Q: The target is a DUF3127 domain-containing protein from Sphingobacterium: MATTSFKGIVEKTEISNYGEGEKAGKRQSIVVMVPGWTDSYGEKKGPDEKFQIDQFNDNIEKNPITTSDIGRKIDVEVYLKGREFDRNDGGKGYAVGLNIKSFKLGDRLYDAPEVEEDDLPF

The starting binder is a nanobody, numbered sequentially along its chain: QWQLVESGGGLVQAGGSLRLSCTASGFTVSGVAMGWYRQTAGNEREWVAFIVGTDSTRYADSVKGRFTISRDNAKNTVYLQMNSLKPEDTAVYYCAADDYIDYSGDFYWGQGTPVTVSS

Predicted starting complex, target first:
């Protein structure tokens, strides 16, 4: 089973519902920002990157993380989930999903933004 | 050994400007998360500004639009440009560094530089 690990900073999290009836479920998407770096001459050697990682259903409760954790360090291990799909031009497309295997939250680097009721994801 | 030295604090009138500096030794400022915090007597330190990576900056709501964090990698120095200062900005300002890759590590703190904003 393909896996990888990486470290970054929690940027965003959102829970959404999918499916209907007996197939209904929950998906939590977390955006992890991985800082790039600049050498001593000021030259950018890599951009800041943002990765979406996901967990589903009961795993959301087993691995708790909320908007209050935005700004915390995170060390995450993910499953690499391959997908093949048909493109409109008749060819094949390939994508990868990052499904949470495990994570650890570290210290807060900055405060989470205040969330108003009209800004809530649902 | 990691060390941070703040400078540039002082007395300034409301509406004025001040630039704080934080010079690091023992590590490169571009390779870690750098921030500014402030503290008034009897209160917890309050986060002010944060810079990490290539272009990621964050500001507390109370200073957004007035304060700017930046780095000069050649001088291994982080700055806090403070404009439109208010009496409520009066505090001791601390520079902080964090190796965000070591998620279990603590902040490294400077000694602080006092800022007083008079009416």
């Amino acid at each position: 089973m393909a896996t990888t690990s990486f470290k970054g900073i929690v940027e965003k999290t959102e829970i959404s519902n999918y499916g209907e009836g007996e197939k209904a479920g929950k998906r939590q998407s977390i955006v992890v920002m991985v800082p790039g770096w600049t050498d001593s001459y000021g030259e950018k050697k890599g951009p800041d990157e943002k990765f979406q990682i996901d967990q589903f259903n009961d795993n959301i409760e087993k691995n708790p993380i909320t908007t209050s954790d935005i700004g915390r360090k995170i060390d995450v291990e993910v499953y690499l989930k391959g997908r093949e799909f048909d493109r409109n031009d008749g060819g094949k497309g390939y994508a990868v999903g990052l499904n949470i295997k495990s994570f650890k939250l570290g210290d807060r680097l900055y405060d989470a933004p205040e969330v108003e009721e009209d800004d809530l994801p649902f | 050994q990691w060390q941070l030295v703040e400078s540039g604090g002082g007395l300034v009138q409301a509406g004025g400007s001040l630039r704080l500096s934080c010079t690091a030794s023992g590590f490169t400022v571009s390779g870690v998360a750098m921030g500014w915090y402030r503290q008034t007597a009897g209160n917890e330190r309050e986060w002010v500004a944060f810079i990490v990576g290539t272009d990621s900056t964050r500001y507390a709501d109370s200073v957004k639009g007035r304060f700017t964090i930046s780095r000069d990698n050649a001088k291994n120095t982080v700055y806090l440009q403070m404009n439109s200062l208010k009496p409520e900005d009066t505090a001791v300002y601390y520079c902080a560094a964090d190796d965000y890759i070591d998620y279990s590590g603590d902040f490294y703190w400077g000694q602080g530089t006092p800022v007083t904003v008079s009416s």

A: All structures and binding outcomes here are computed predictions, with no experiment behind them.

Q: Is the candidate with T54->L and S56->N, both in CDR2, better, worse or the same as the start?

A: Worse, by prediction. Neither binder settles into a reliable pose, so contacts cannot say why.

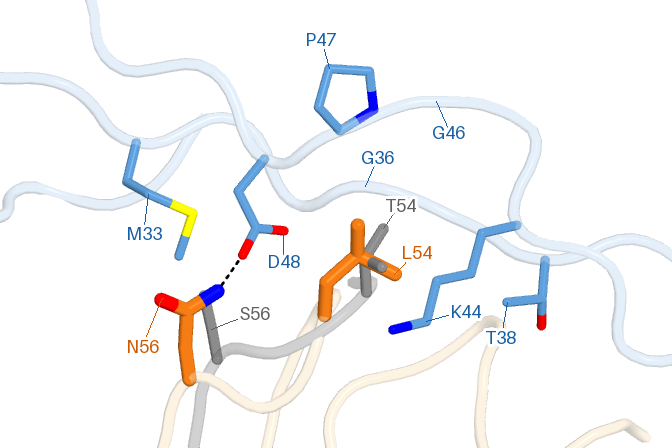
T54->L and S56->N, with old side chains gray, new ones orange, and target residues including T38, K44 and D48 blue. Dashes in these pictures mark polar contacts in a single prediction; the description keeps to bonds found in a majority of the models.

Q: How would G53->A in CDR2 with D102->P in CDR3 change engagement with the target?

A: They weaken predicted engagement. The binder's placement remains uncertain, leaving the loss unexplained.

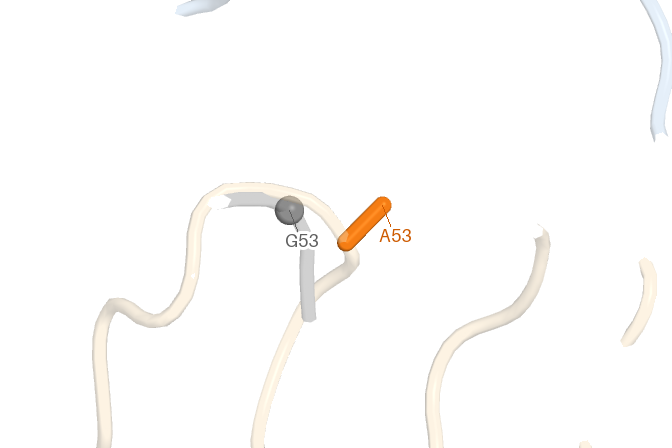
G53->A, with the old binder laid onto the new pose and no target residue near enough to draw.

Q: What is the impact of R58->D in CDR2 with D106->N in CDR3 on binding strength?

A: Computed strength decreases. One change reverses a charge and the other removes one, but there is no trustworthy pose in which to judge either.

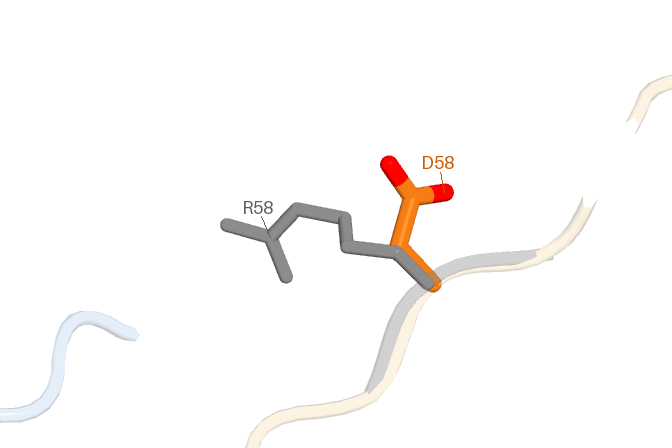
R58->D, with the old binder overlaid on the new pose and no target residue within drawing range.

Q: Does R58->L with Y103->L, in CDR3, do anything to binding at all?

A: Not really, the pair is predicted to be about neutral. The pose is still unresolved, and the start remains the incumbent.

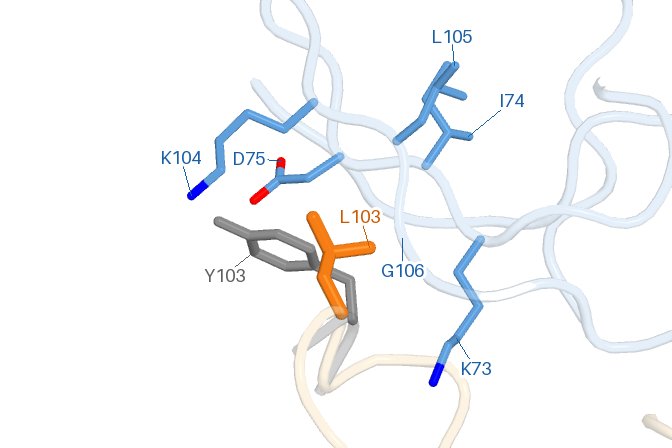
Y103->L beside target K73, I74, D75, K104, L105 and G106.

Q: Is the candidate with G53->H and D106->Y better, worse or the same as the incumbent?

A: Worse, as modelled. Both loops gain a bulky ring, though where those rings would sit is unclear.

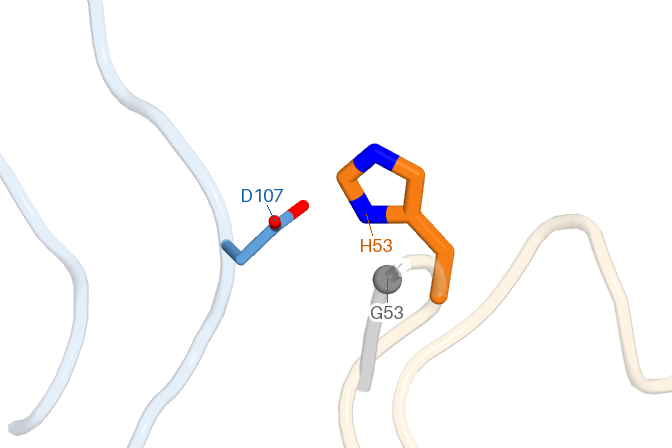
G53->H near target D107, with the old binder laid onto the new pose.

Q: How would F50->V and D55->H, both in CDR2, change engagement?

A: They are expected to weaken it. An aromatic ring and a negative charge are replaced, again without dependable contacts to interpret.

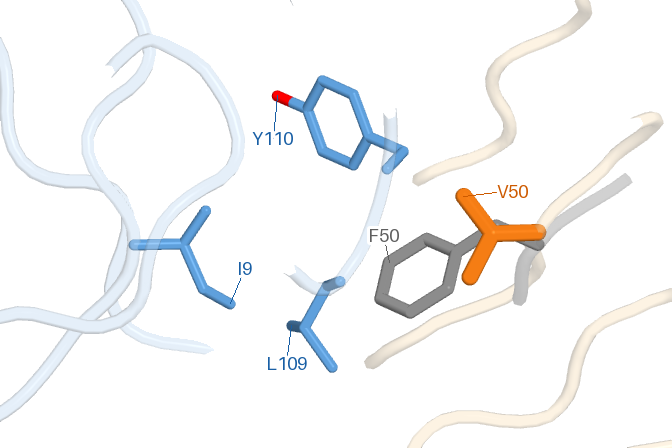
F50->V beside target I9, L109 and Y110.

Q: What is the impact of Y103->I alone?

A: Predicted binding strength increases greatly, and this becomes the incumbent. The binder now takes a well-defined pose, with I103 nestled against two target strand segments, K73 to D75 and K104 to G106. A compact, beta-branched hydrophobic side chain plausibly fits there better than a long tyrosine. Leucine brings no such gain, so shape may matter beyond greasiness, although its companion R58->L clouds that comparison.

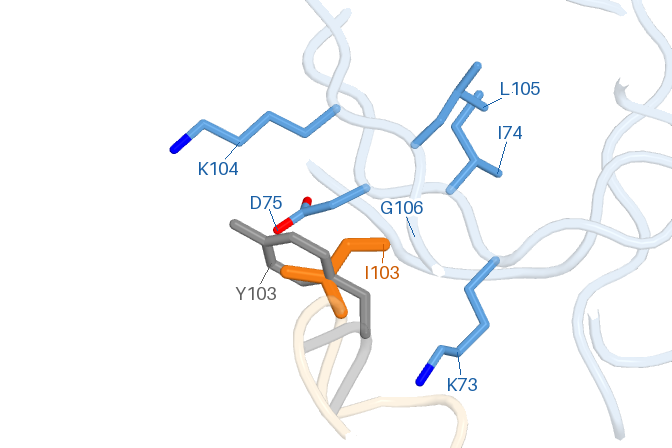
Y103->I with target K73 to D75 and K104 to G106.

Q: Does F50->M with D99->E, in CDR3, do anything to binding?

A: Yes, it weakens predicted binding. Methionine lies against target L109 and Y110 as phenylalanine does, and either acid only grazes target K73. Binder A33 and V52 even gain contact with target L109 and I9, respectively, so the contacts do not explain the decline.

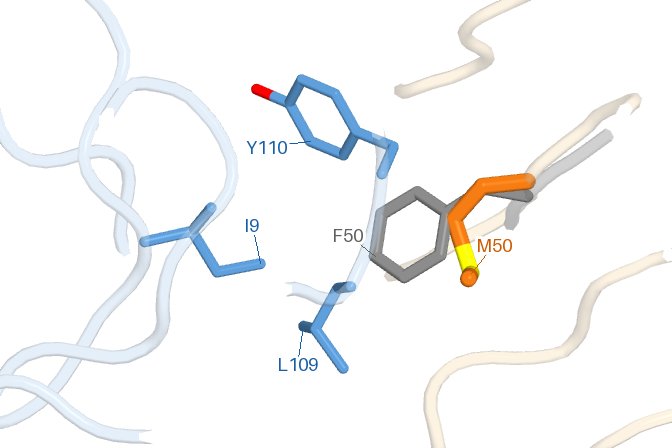
F50->M beside target I9, L109 and Y110.

Q: Is the candidate with R58->K and Y100->W, in CDR3, better, worse or the same?

A: Better, by prediction, and both changes carry forward. W100 keeps tyrosine's packing against target G8, P35 and K73 and also reaches K7, which binder I101 stops packing against. K58 still rests on target Y110 but lacks arginine's hydrogen bond to it and salt bridge to target E11. The broader ring may outweigh those losses, but neither change is tested alone.

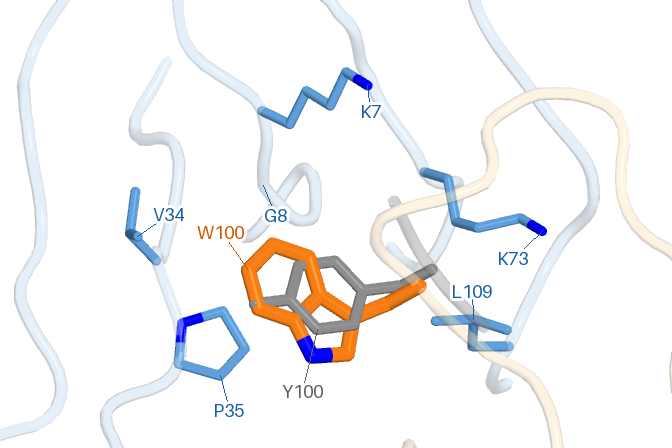
Y100->W among target K7, G8, V34, P35, K73 and L109.

Q: How would K58->L change engagement?

A: It weakens modelled engagement. Leucine keeps the contact with target Y110, and binder F50 gains one with target I9, so packing offers no explanation. Losing a positive charge near target E11 may be the cost, although the incumbent shows no salt bridge there.

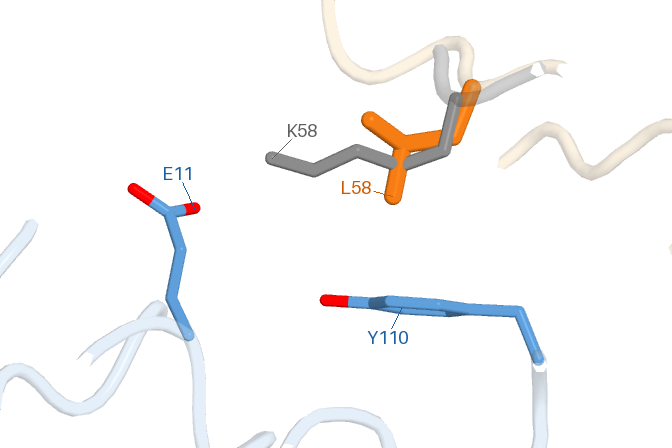
K58->L beside target E11 and Y110.

Q: What is the impact of S30->V in CDR1 with W100->L?

A: Expected binding strength decreases. V30 presses against target T38, which serine only brushes. L100 keeps target K73 and adds L109 but gives up K7, G8 and P35. Binder I103 also slips off target I74 and L105 while gaining a backbone hydrogen bond to D107. Leucine probably covers too little of the patch that a ring spans, though valine may share the blame.

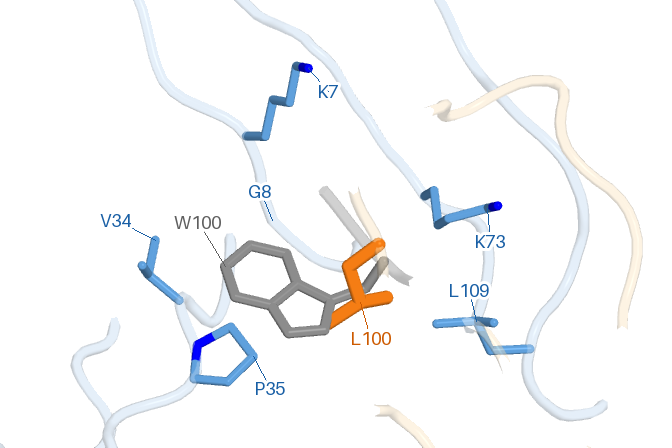
W100->L among target K7, G8, V34, P35, K73 and L109.

Q: Does S30->N with I103->Y do anything to binding?

A: Yes, computed binding weakens. Y103 retains target K104 and G106 and forms a backbone hydrogen bond with D107, but loses K73, I74, D75 and L105. Binder D98 also stops packing against target K73. In return, N30 hydrogen-bonds to the backbone of target T38, and binder A33 and T54 meet target L109 and T38, respectively. The result fits a preference for isoleucine at 103, without isolating the effect of N30.

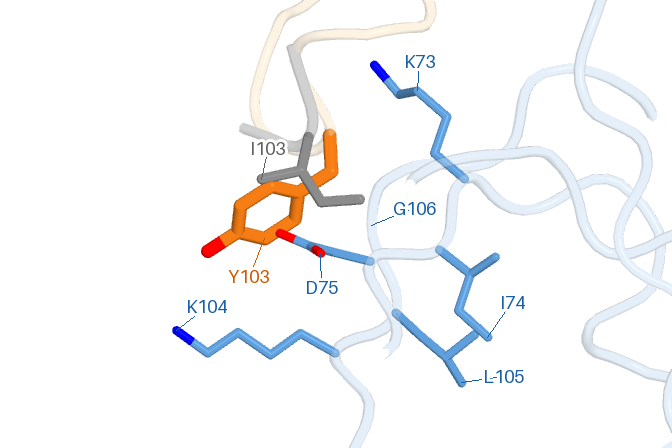
I103->Y with target K73 to D75 and K104 to G106.

Q: Is the candidate with K58->F and D99->Y better, worse or the same?

A: Far worse, in the prediction. In the incumbent, K58 leans on target Y110 and D99 skims target K73, whereas this candidate has no credible pose at all. Swapping charges for bulky rings may disrupt the fit, but either change could be responsible.

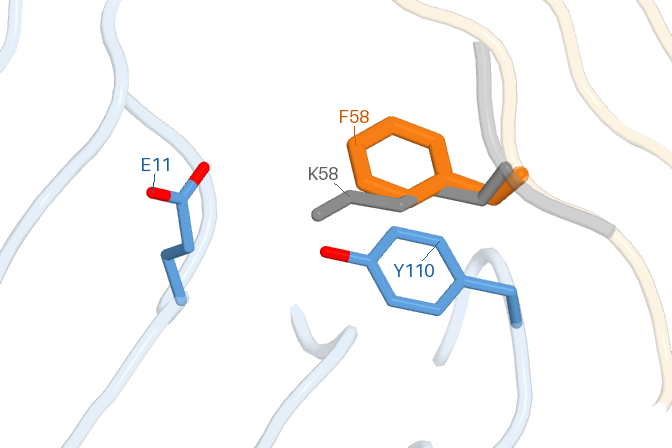
K58->F beside target E11 and Y110.

Q: How would G105->R in CDR3 change engagement?

A: It weakens predicted engagement. The backbone at 105 still hydrogen-bonds to target K73, but arginine adds no contact, and binder I101 loses its backbone hydrogen bond to target K7. A long, positive side chain beside a lysine may unsettle the loop.

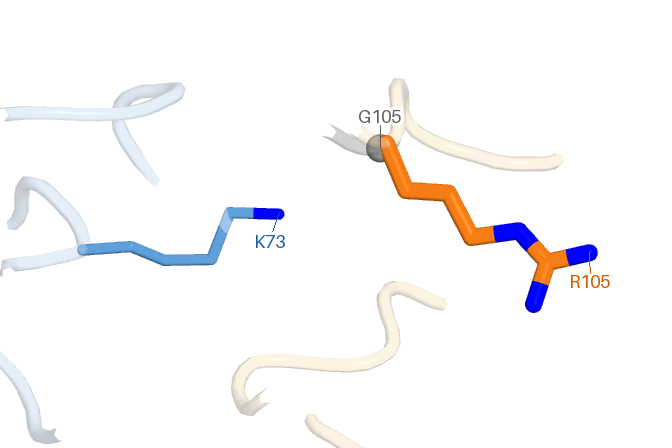
G105->R beside target K73.

Q: What is the impact of I101->R with G105->S, both in CDR3?

A: Modelled binding strength increases, and both are kept. S105 preserves the backbone hydrogen bond to target K73 and adds one from its hydroxyl, while R101 holds target K7 through its backbone, as isoleucine does. Binder A33 gains packing against target L109, and binder D98 loses its packing against target K73. A small hydrogen-bond acceptor plausibly suits that lysine better than glycine or arginine, but the credit cannot be divided between the changes.

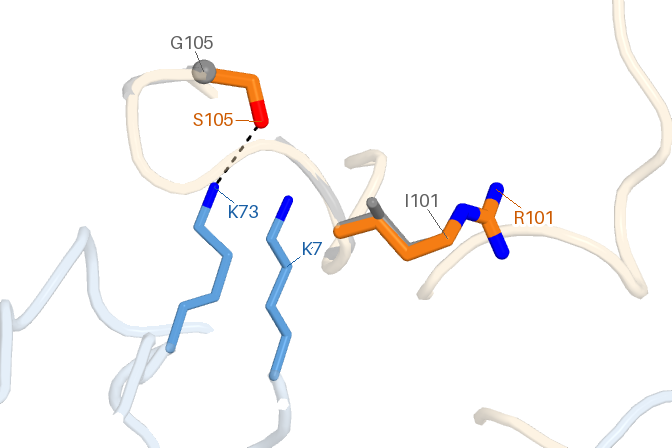
G105->S and I101->R with target K7 and K73.

Q: Which design is best overall?

A: That last candidate, predicted to bind far better than the start, carries R58->K, Y100->W, I101->R, Y103->I and G105->S: QWQLVESGGGLVQAGGSLRLSCTASGFTVSGVAMGWYRQTAGNEREWVAFIVGTDSTKYADSVKGRFTISRDNAKNTVYLQMNSLKPEDTAVYYCAADDWRDISSDFYWGQGTPVTVSS

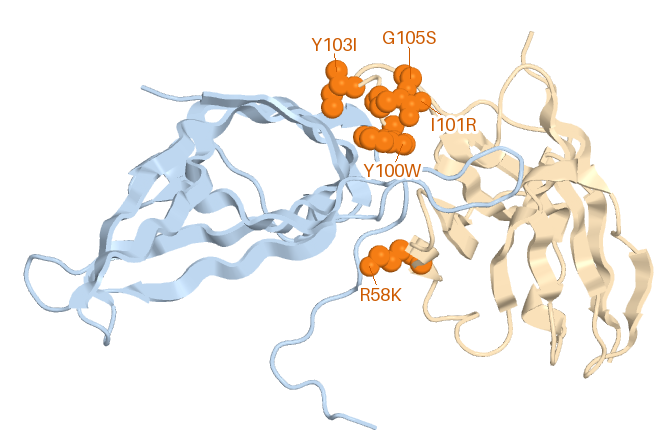
The whole final complex, with the target pale blue, the binder pale orange, and side chains that differ from the start as orange spheres.

Q: What does this target want from a binder?

A: The predictions favor a CDR3 fitted around target K73. The clearest preference is isoleucine at binder position 103, lying across the target's strands. With less certainty, since they come from paired changes, they favor a broad aromatic at 100 over target K7, G8 and P35, and a small polar side chain at 105. In the final model, binder D98 forms a salt bridge with target K73, while binder R101 and D102 contribute backbone hydrogen bonds.

Target L109 and Y110 offer a hydrophobic patch, covered by binder A33, F50, F107 and framework W47. A positive side chain seems preferred at binder 58, where the lysine touches target Y110 and, in the final model, does form a salt bridge with E11. Small polar residues at binder 54 to 56 hydrogen-bond to target D48, with D55 pairing with target K44. Binder S30 and framework N73 and A74 hold the target loop from T38 to S40.

The predictions disfavor tyrosine at 103, leucine at 58 and arginine at 105. Paired changes also caution against removing the rings at 50 and 100, or placing aromatics at both 58 and 99.